Reading mutations in a minibinder against DnaJ

The target is the bacterial molecular chaperone DnaJ.

Target sequence: MNQPQIQYAYPVDWPIGRKKEGGRKQALWKSGGSRLNWDQAVGRLREQVNAITRPGQQWRATELTLSTNFELRADGRPRRDRGRPIDQAVAFFFELDGTPHALACDRFDRIEDNIAAIAAHIEALRGQERWGVADIKQAFAGHAALPAPEQWWQVLGVSPNATPDEIDRAYRAKAKDAHPDRASGSHDAMARLNRAYEEGKRR

Starting minibinder: MTEEEFAEAIELSREIEEYLEEIVSKIRGKPDLDLEDYSEELKGFRFFGRLYLRRAMEEGSREALEKLREIAGMLSGKAEALA

Predicted complex (target, then binder):
């Protein structure tokens, strides 16, 4: 796949439960002494997100989508010739190594400044990784990330290097208690166990 | 894509939305948690769940179907882990 391109969406797709600030602040983002224009703001975002790399992988961020309250033209680009929307909020979506992420900003009174804020946020997270403080995936997750799903070996209670016989034995033992006909069992418990067994067996 | 694969994409999309609702409900039921702290992560999953459903249905994309399976699996694990 070549360099990922930013796609656009309308209307802004604001994160669940996040409070709006309402665009009350003027930003200090400038280029050549002037406030940023659209192309400059999007260019900053593109530069930062496409700089998330590692040895052997040039494009770690993929499926880039910038949602705004500009209506879209037939070609999918923002229609910027009909005035500015009342709500200047933006939300930026991407996958990082296949995992969904979103960043949103409505702090500033101009859409371009909210885009630039997202770009600056990415730059700061990349800085943490460059200095060895955290890898970029950990930095995006922050301290309040949802807990990680259990691995198949954790569900079965075996080593990640367990042999097929150990996997079979652990599965059979746990299936006795997880079966929906048992007082301790349920369909969800059995389904969870079956998924772990199939994943461990396919290794 | 076969009729069964299209039906799977639709069902996975419903499961994704249900897991997201379950996760939101669990967070709101825990006084030490603030939904706002998880909002971007949750929105990322919802956005891509809908994007891949659209691609599966409109383009017949098996790659999109695989992505739906991955998203549903990640959310199922997160819902279970958020005891």
């Amino acid at each position: 796949m070549n360099q990922p391109q930013i796609q656009y969406a309308y209307p802004v797709d604001w994160p669940i439960g996040r409070k709006k600030e309402g665009g009350r602040k003027q930003a200090l983002w400038k280029s050549g002494g002037s406030r940023l224009n659209w192309d400059q703001a999007v260019g900053r975002l593109r530069e930062q997100v496409n700089a998330i790399t590692r040895p052997g992988q040039q494009w770690r961020a993929t499926e880039l989508t910038l949602s705004t309250n500009f209506e879209l033209r037939a070609d999918g680009r923002p229609r910027r010739d009909r005035g500015r929307p009342i709500d200047q909020a933006v939300a930026f979506f991407f996958e990082l190594d296949g995992t969904p992420h979103a960043l949103a900003c409505d702090r500033f009174d101009r859409i371009e400044d909210n885009i630039a804020a997202i770009a600056a946020h990415i730059e700061a997270l990349r800085g943490q990784e460059r200095w060895g403080v955290a890898d970029i995936k950990q930095a995006f997750a922050g301290h309040a990330a949802l807990p990680a799903p259990e691995q198949w070996w954790q569900v079965l209670g075996v080593s990640p290097n367990a042999t097929p016989d150990e996997i079979d034995r652990a599965y059979r033992a746990k299936a006795k208690d997880a079966h929906p006909d048992r007082a301790s069992g349920s369909h969800d418990a059995m389904a969870r166990l079956n998924r772990a067994y199939e994943e461990g067996k396919r290794r | 894509m076969t009729e069964e694969e299209f039906a799977e994409a639709i069902e996975l999309s419903r499961e994704i939305e249900e897991y997201l609702e379950e996760i939101v409900s669990k967070i709101r039921g825990k006084p030490d948690l603030d939904l706002e702290d998880y909002s971007e992560e949750l929105k990322g999953f919802r956005f891509f769940g809908r994007l891949y459903l659209r691609r599966a249905m409109e383009e017949g994309s098996r790659e999109a179907l695989e992505k739906l399976r991955e998203i549903a699996g990640m959310l199922s694990g997160k819902a279970e882990a958020l005891a």

Every structure and binding effect described here is computed, and none is measured.

Candidate 1. The starting design is the first incumbent, or best design so far. Its Phe45, on helix 2, rests against the target's Pro100. Is binding lower or higher after F45Y? Prediction: Neither; essentially the same. Tyr45 keeps that contact, and the binder's Met74 now meets the target's Pro149. The added hydroxyl seems to contribute little, and the incumbent stays.

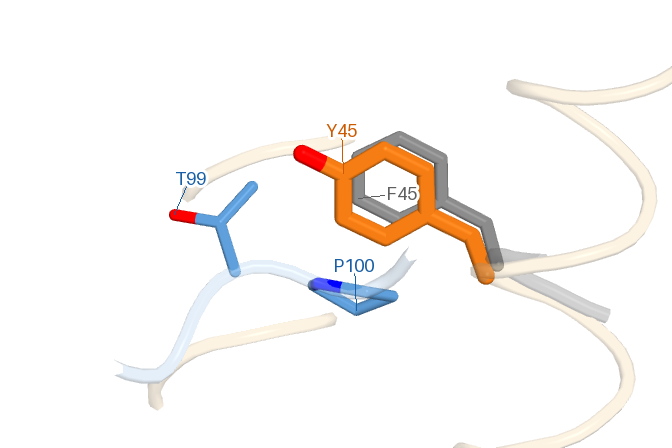
F45Y, with the old side chain gray, the new one orange, and the target's Thr99 and Pro100 blue. These views use one predicted model apiece and draw its polar contacts as dashes; a bond that most other predictions lack is treated as absent in the text.

Candidate 2. Gly44, on the binder's helix 2, only grazes the target's Phe93, Pro100, His101 and Ala102. What does G44A do to affinity? Prediction: Raises it. Ala44 settles against Pro100, His101 and Ala102. Its methyl probably fills a small gap, and alanine also favors a helix more than glycine does. G44A is carried forward.

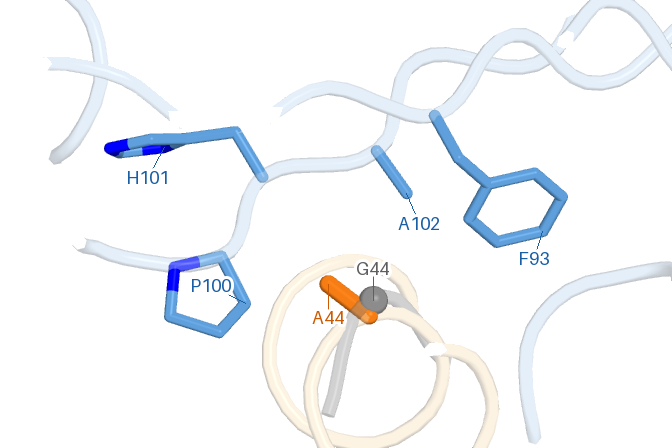
G44A beside the target's Phe93, Pro100, His101 and Ala102.

Candidate 3. The binder's neighboring Lys43 touches the target's Asp13, Trp14, Pro15 and Phe93, forming a salt bridge with Asp13. If the incumbent acquires K43L, which way does binding move? Prediction: Upward, most likely. Leu43 keeps the same neighbors, while the binder's Arg50 takes over the bridge. Among other shifts, the binder's Glu40 recovers a hydrogen bond to the target's Ala104 backbone that was lost with G44A. Leucine plausibly suits this largely nonpolar patch because it covers the rings without burying a charge. K43L joins G44A in the incumbent.

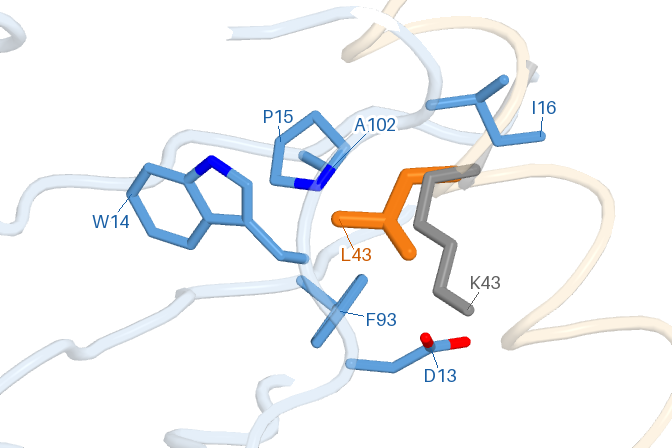
K43L among the target's Asp13, Trp14, Pro15 and Phe93.

Candidate 4. The binder's Leu43 now lies against the target's Asp13, Trp14, Pro15 and Phe93. Does L43R make the binder stickier? Prediction: No, less sticky. Arg43 keeps those neighbors, reaches the target's Ile16, bridges to Asp13 and hydrogen-bonds to the Trp14 backbone. However, the binder's Arg50 loses its bridge and Glu40 its hydrogen bond. As with lysine, the cost of drawing a charge out of water may outweigh the polar contacts it makes. Leu43 stays.

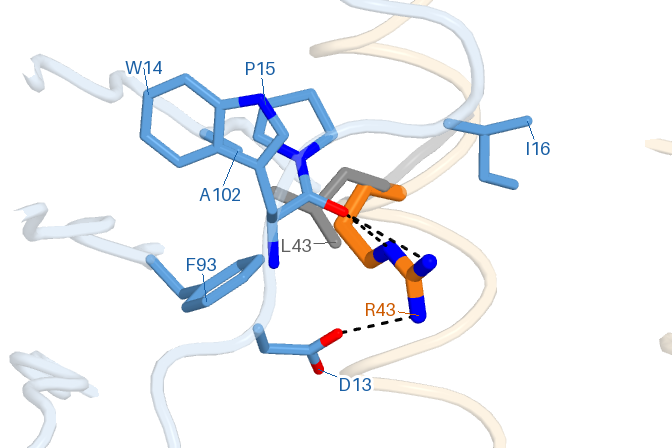
L43R with the target's Asp13, Trp14, Pro15, Ile16 and Phe93.

Candidate 5. Glu40, on binder helix 2, touches the target's Pro15, Ala102 and Leu103, pairs with Arg18 and hydrogen-bonds to the Ala104 backbone. Up, down or flat: how does E40L affect binding? Prediction: Flat. Leu40 retains the packing but neither polar link. Nonpolar contact may make up for them, or they may be worth little. The mutation is not kept.

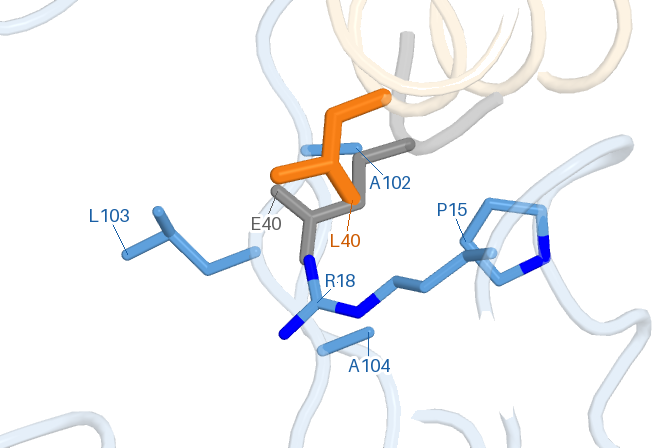
E40L near the target's Pro15, Arg18, Ala102, Leu103 and Ala104.

Candidate 6. The binder's Ala44 nestles against the target's Pro100, His101 and Ala102. Is binding lower or higher after A44N? Prediction: Much lower. The complex cannot be modelled reliably, so there are no new contacts to read. Taken with glycine and alanine, this suggests a space that fits a methyl but not a larger, polar amide. Ala44 remains.

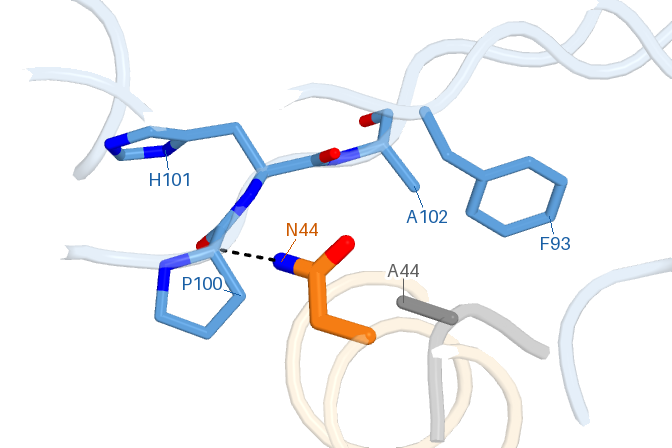
The A44N site with the target's Phe93, Pro100, His101 and Ala102.

Candidate 7. Glu36, early in binder helix 2, leans on the target's Arg18. What does E36W do to affinity? Prediction: Leaves it about unchanged. Trp36 also leans on Arg18, and the binder gains a hydrogen bond from Ser39 to that arginine and a salt bridge from Arg46 to the target's Asp13. These links may be too exposed to water to add much. The incumbent holds.

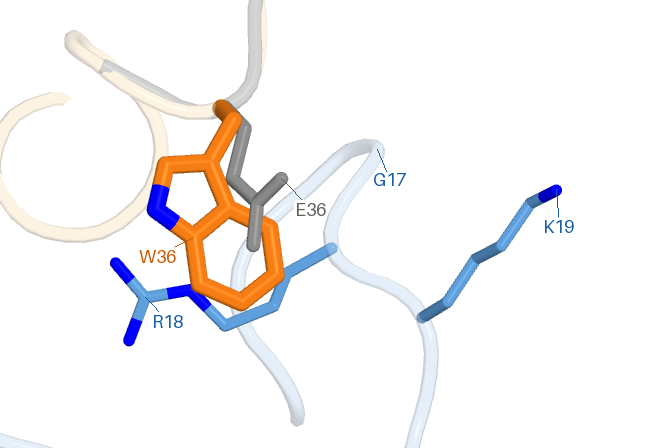
E36W alongside the target's Gly17, Arg18 and Lys19.

Candidate 8. On binder helix 3, Lys78 touches the target's Leu146. Were the incumbent to acquire K78M, where would binding go? Prediction: Probably nowhere. Met78 touches Leu146 too. The binder's Ile23 and Glu41 let go of that leucine, while contacts form around the target's Arg18, so gains and losses may cancel. Lys78 is retained.

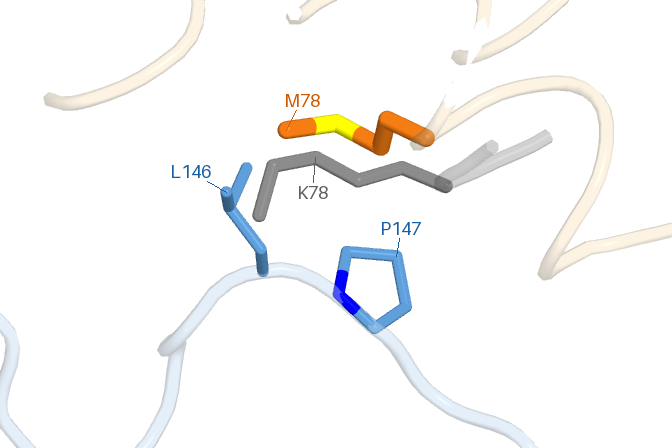
K78M next to the target's Leu146 and Pro147.

Candidate 9. Phe48, midway along binder helix 2, sits among the target's Glu63, Phe93, Phe94, Glu95 and Pro100. Does F48W make the binder stickier? Prediction: No, far less sticky. Trp48 loses Phe93, and the binder's Tyr52 no longer lies snugly against Glu95. The bulkier indole probably cannot seat itself where the phenyl ring fits. The incumbent keeps Phe48.

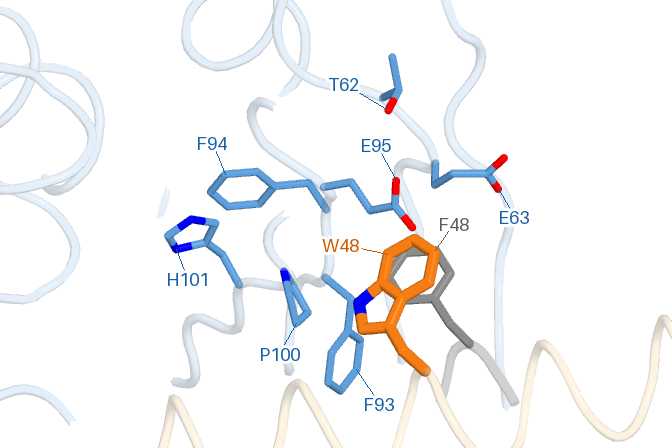
F48W amid the target's Glu63, Phe93, Phe94, Glu95 and Pro100.

Candidate 10. A turn further along, the binder's Leu51 just brushes the target's Glu63. Does L51Q send binding up, send it down or leave it flat? Prediction: Flat. Gln51 only skims the target's Glu63 and Thr65, which suggests a position too peripheral for this change in polarity to matter. The candidate is set aside.

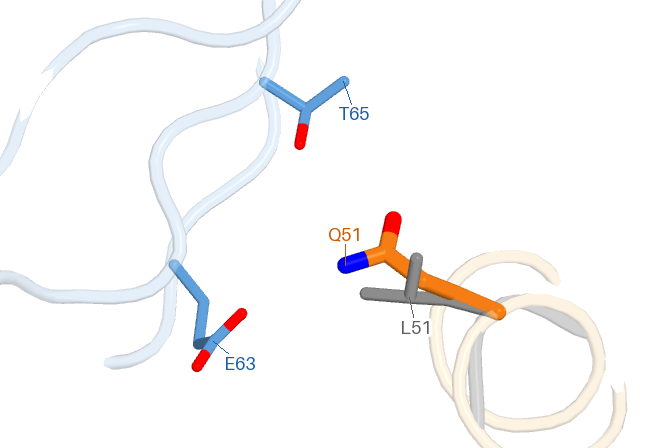
L51Q with the target's Glu63 and Thr65.

Candidate 11. Phe47, on binder helix 2, covers the target's strand residues Thr65 and Phe93. Is binding lower or higher after F47L? Prediction: Far lower. Leu47 still meets Phe93 but no longer reaches Thr65. Being hydrophobic is apparently not enough here, and the breadth of a flat ring may be needed to span both. Phe47 stays.

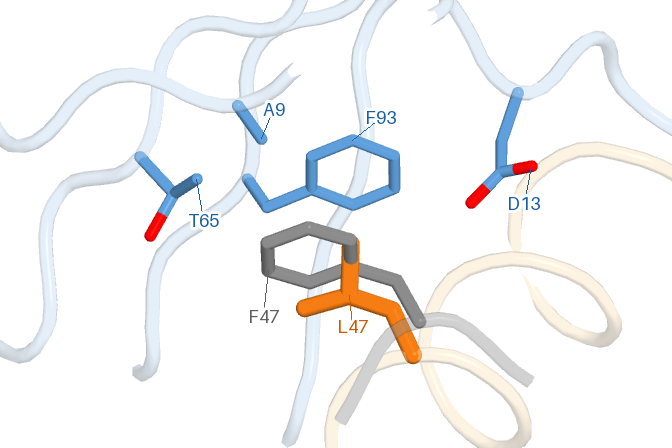
F47L near the target's Ala9, Asp13, Thr65 and Phe93.

Candidate 12. Leu35, near the start of binder helix 2, contacts the target's loop residue Gly17. What does L35W do to affinity? Prediction: Leaves it much the same. Trp35 keeps Gly17, reaches the target's Ile16 and hydrogen-bonds to its backbone, while the binder's Arg46 replaces Arg50 opposite the target's Asp13. The added contacts do not explain the level result, and the incumbent stands.

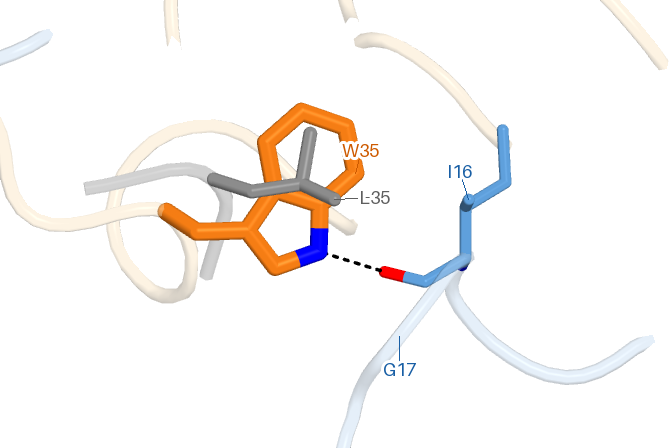
L35W beside the target's Ile16 and Gly17.

Candidate 13. The binder's Lys78 still rests on the target's Leu146. If the incumbent takes on K78V, which way does binding move? Prediction: Probably nowhere; it stays flat. The binder shifts on the target, bringing Val78 against the target's Ile136, Lys137 and Phe140, while its own Ile23 and Tyr38 leave Leu146. Since methionine is also neutral, lysine seems dispensable here, but nothing is gained and the incumbent is unchanged.

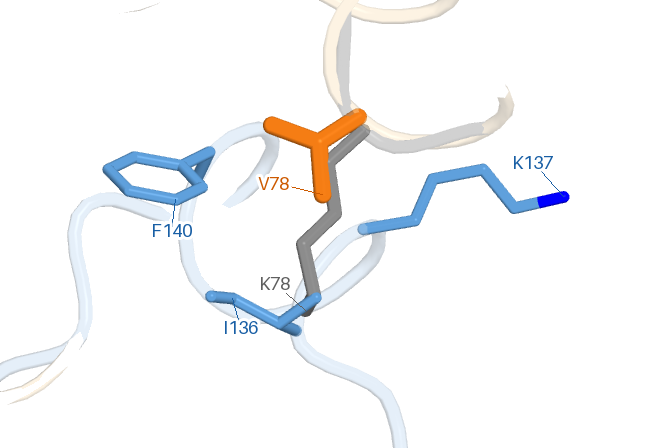
K78V, with the old binder laid onto the new pose, near the target's Ile136, Lys137 and Phe140.

Candidate 14. Tyr52, on binder helix 2, touches the target's Glu95 and hydrogen-bonds to it. Does Y52F make the binder stickier? Prediction: No, about equally sticky. Lacking the hydroxyl, Phe52 lies against the target's Glu63 instead. The lost bond is probably worth little where water can replace it. Tyr52 remains.

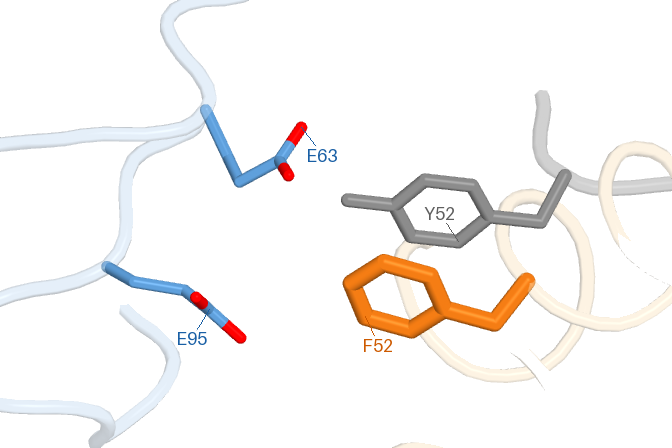
Y52F with the target's Glu63 and Glu95.

Candidate 15. The binder's Glu40 still contacts the target's Pro15, Ala102 and Leu103, with polar links to Arg18 and the Ala104 backbone. Up, down or flat: how does E40D affect binding? Prediction: Flat. The shorter Asp40 keeps only the Arg18 salt bridge. Leucine keeps only the packing and fares similarly, so neither interaction appears essential by itself. Glu40 stays.

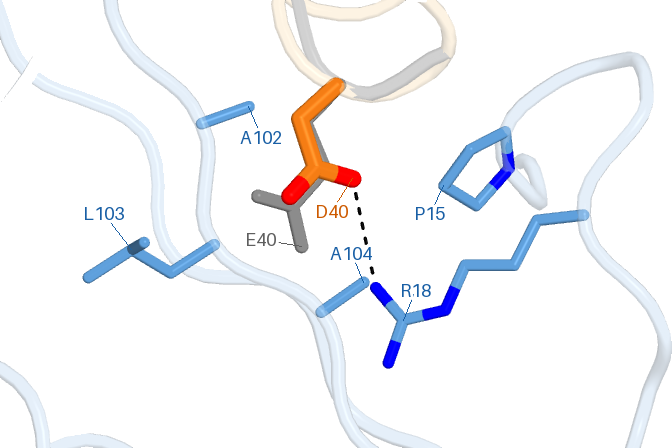
E40D near the target's Pro15, Arg18, Ala102, Leu103 and Ala104.

Candidate 16. Glu41, on binder helix 2, touches the target's Leu146 and hydrogen-bonds to its backbone. Is binding lower or higher after E41Q? Prediction: Neither; essentially the same. Gln41 keeps those contacts, touches the target's Ala145 and bonds to the Ala144 backbone, as an amide can both donate and accept hydrogen bonds. The binder's Ile23 loses Leu146, perhaps offsetting the gain. The mutation is not adopted.

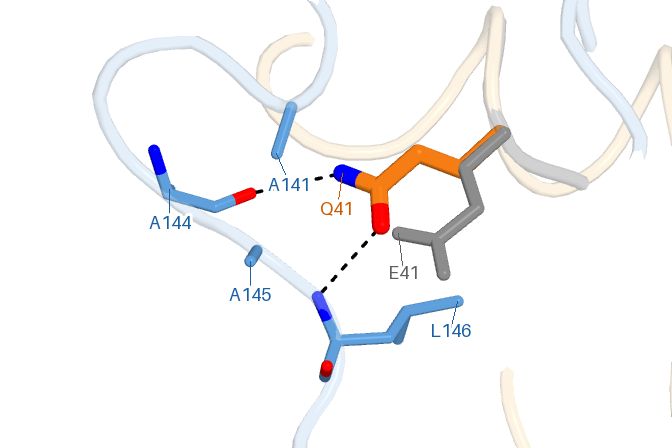
E41Q alongside the target's Ala141, Ala144, Ala145 and Leu146.

The best design overall is candidate 3, which carries G44A and K43L. Its interface is modelled with confidence, and it is predicted to bind far better than the starting design.

Final minibinder: MTEEEFAEAIELSREIEEYLEEIVSKIRGKPDLDLEDYSEELLAFRFFGRLYLRRAMEEGSREALEKLREIAGMLSGKAEALA

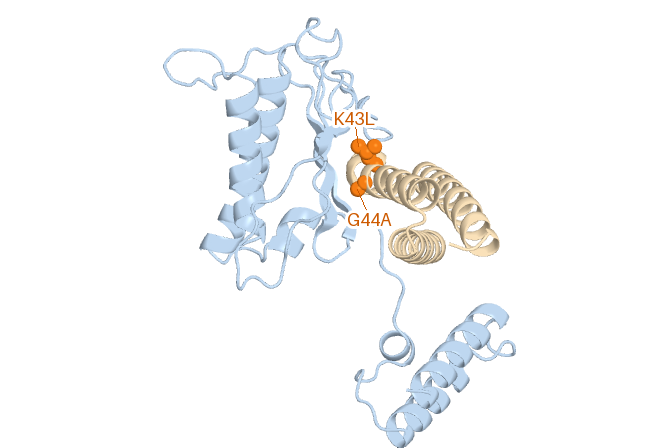
The final complex, with the target pale blue, the binder pale orange, and the K43L and G44A side chains as orange spheres.

The predictions favor a binder that lays a closely fitted, nonpolar face of helix 2 over the target's Phe93, Pro15 and the stretch from Pro100 to Ala102. Binder positions 43, 44, 47 and 48 appear to carry this interface. Position 43 does better with leucine than with lysine or arginine, leaving the target's Asp13 to the binder's Arg50. Position 44 favors alanine, which seems just large enough to fill its gap. Positions 47 and 48 both favor phenylalanine over the replacements tried.

The changes to avoid are a positive charge at 43 and, above all, asparagine at 44, leucine at 47 or tryptophan at 48. Binder positions 35, 36, 40, 41, 45, 51, 52 and 78 tolerate the mutations tried without predicted benefit, even when new hydrogen bonds or salt bridges appear. Against this surface, the predictions reward a good fit at the center more than extra contacts around the rim.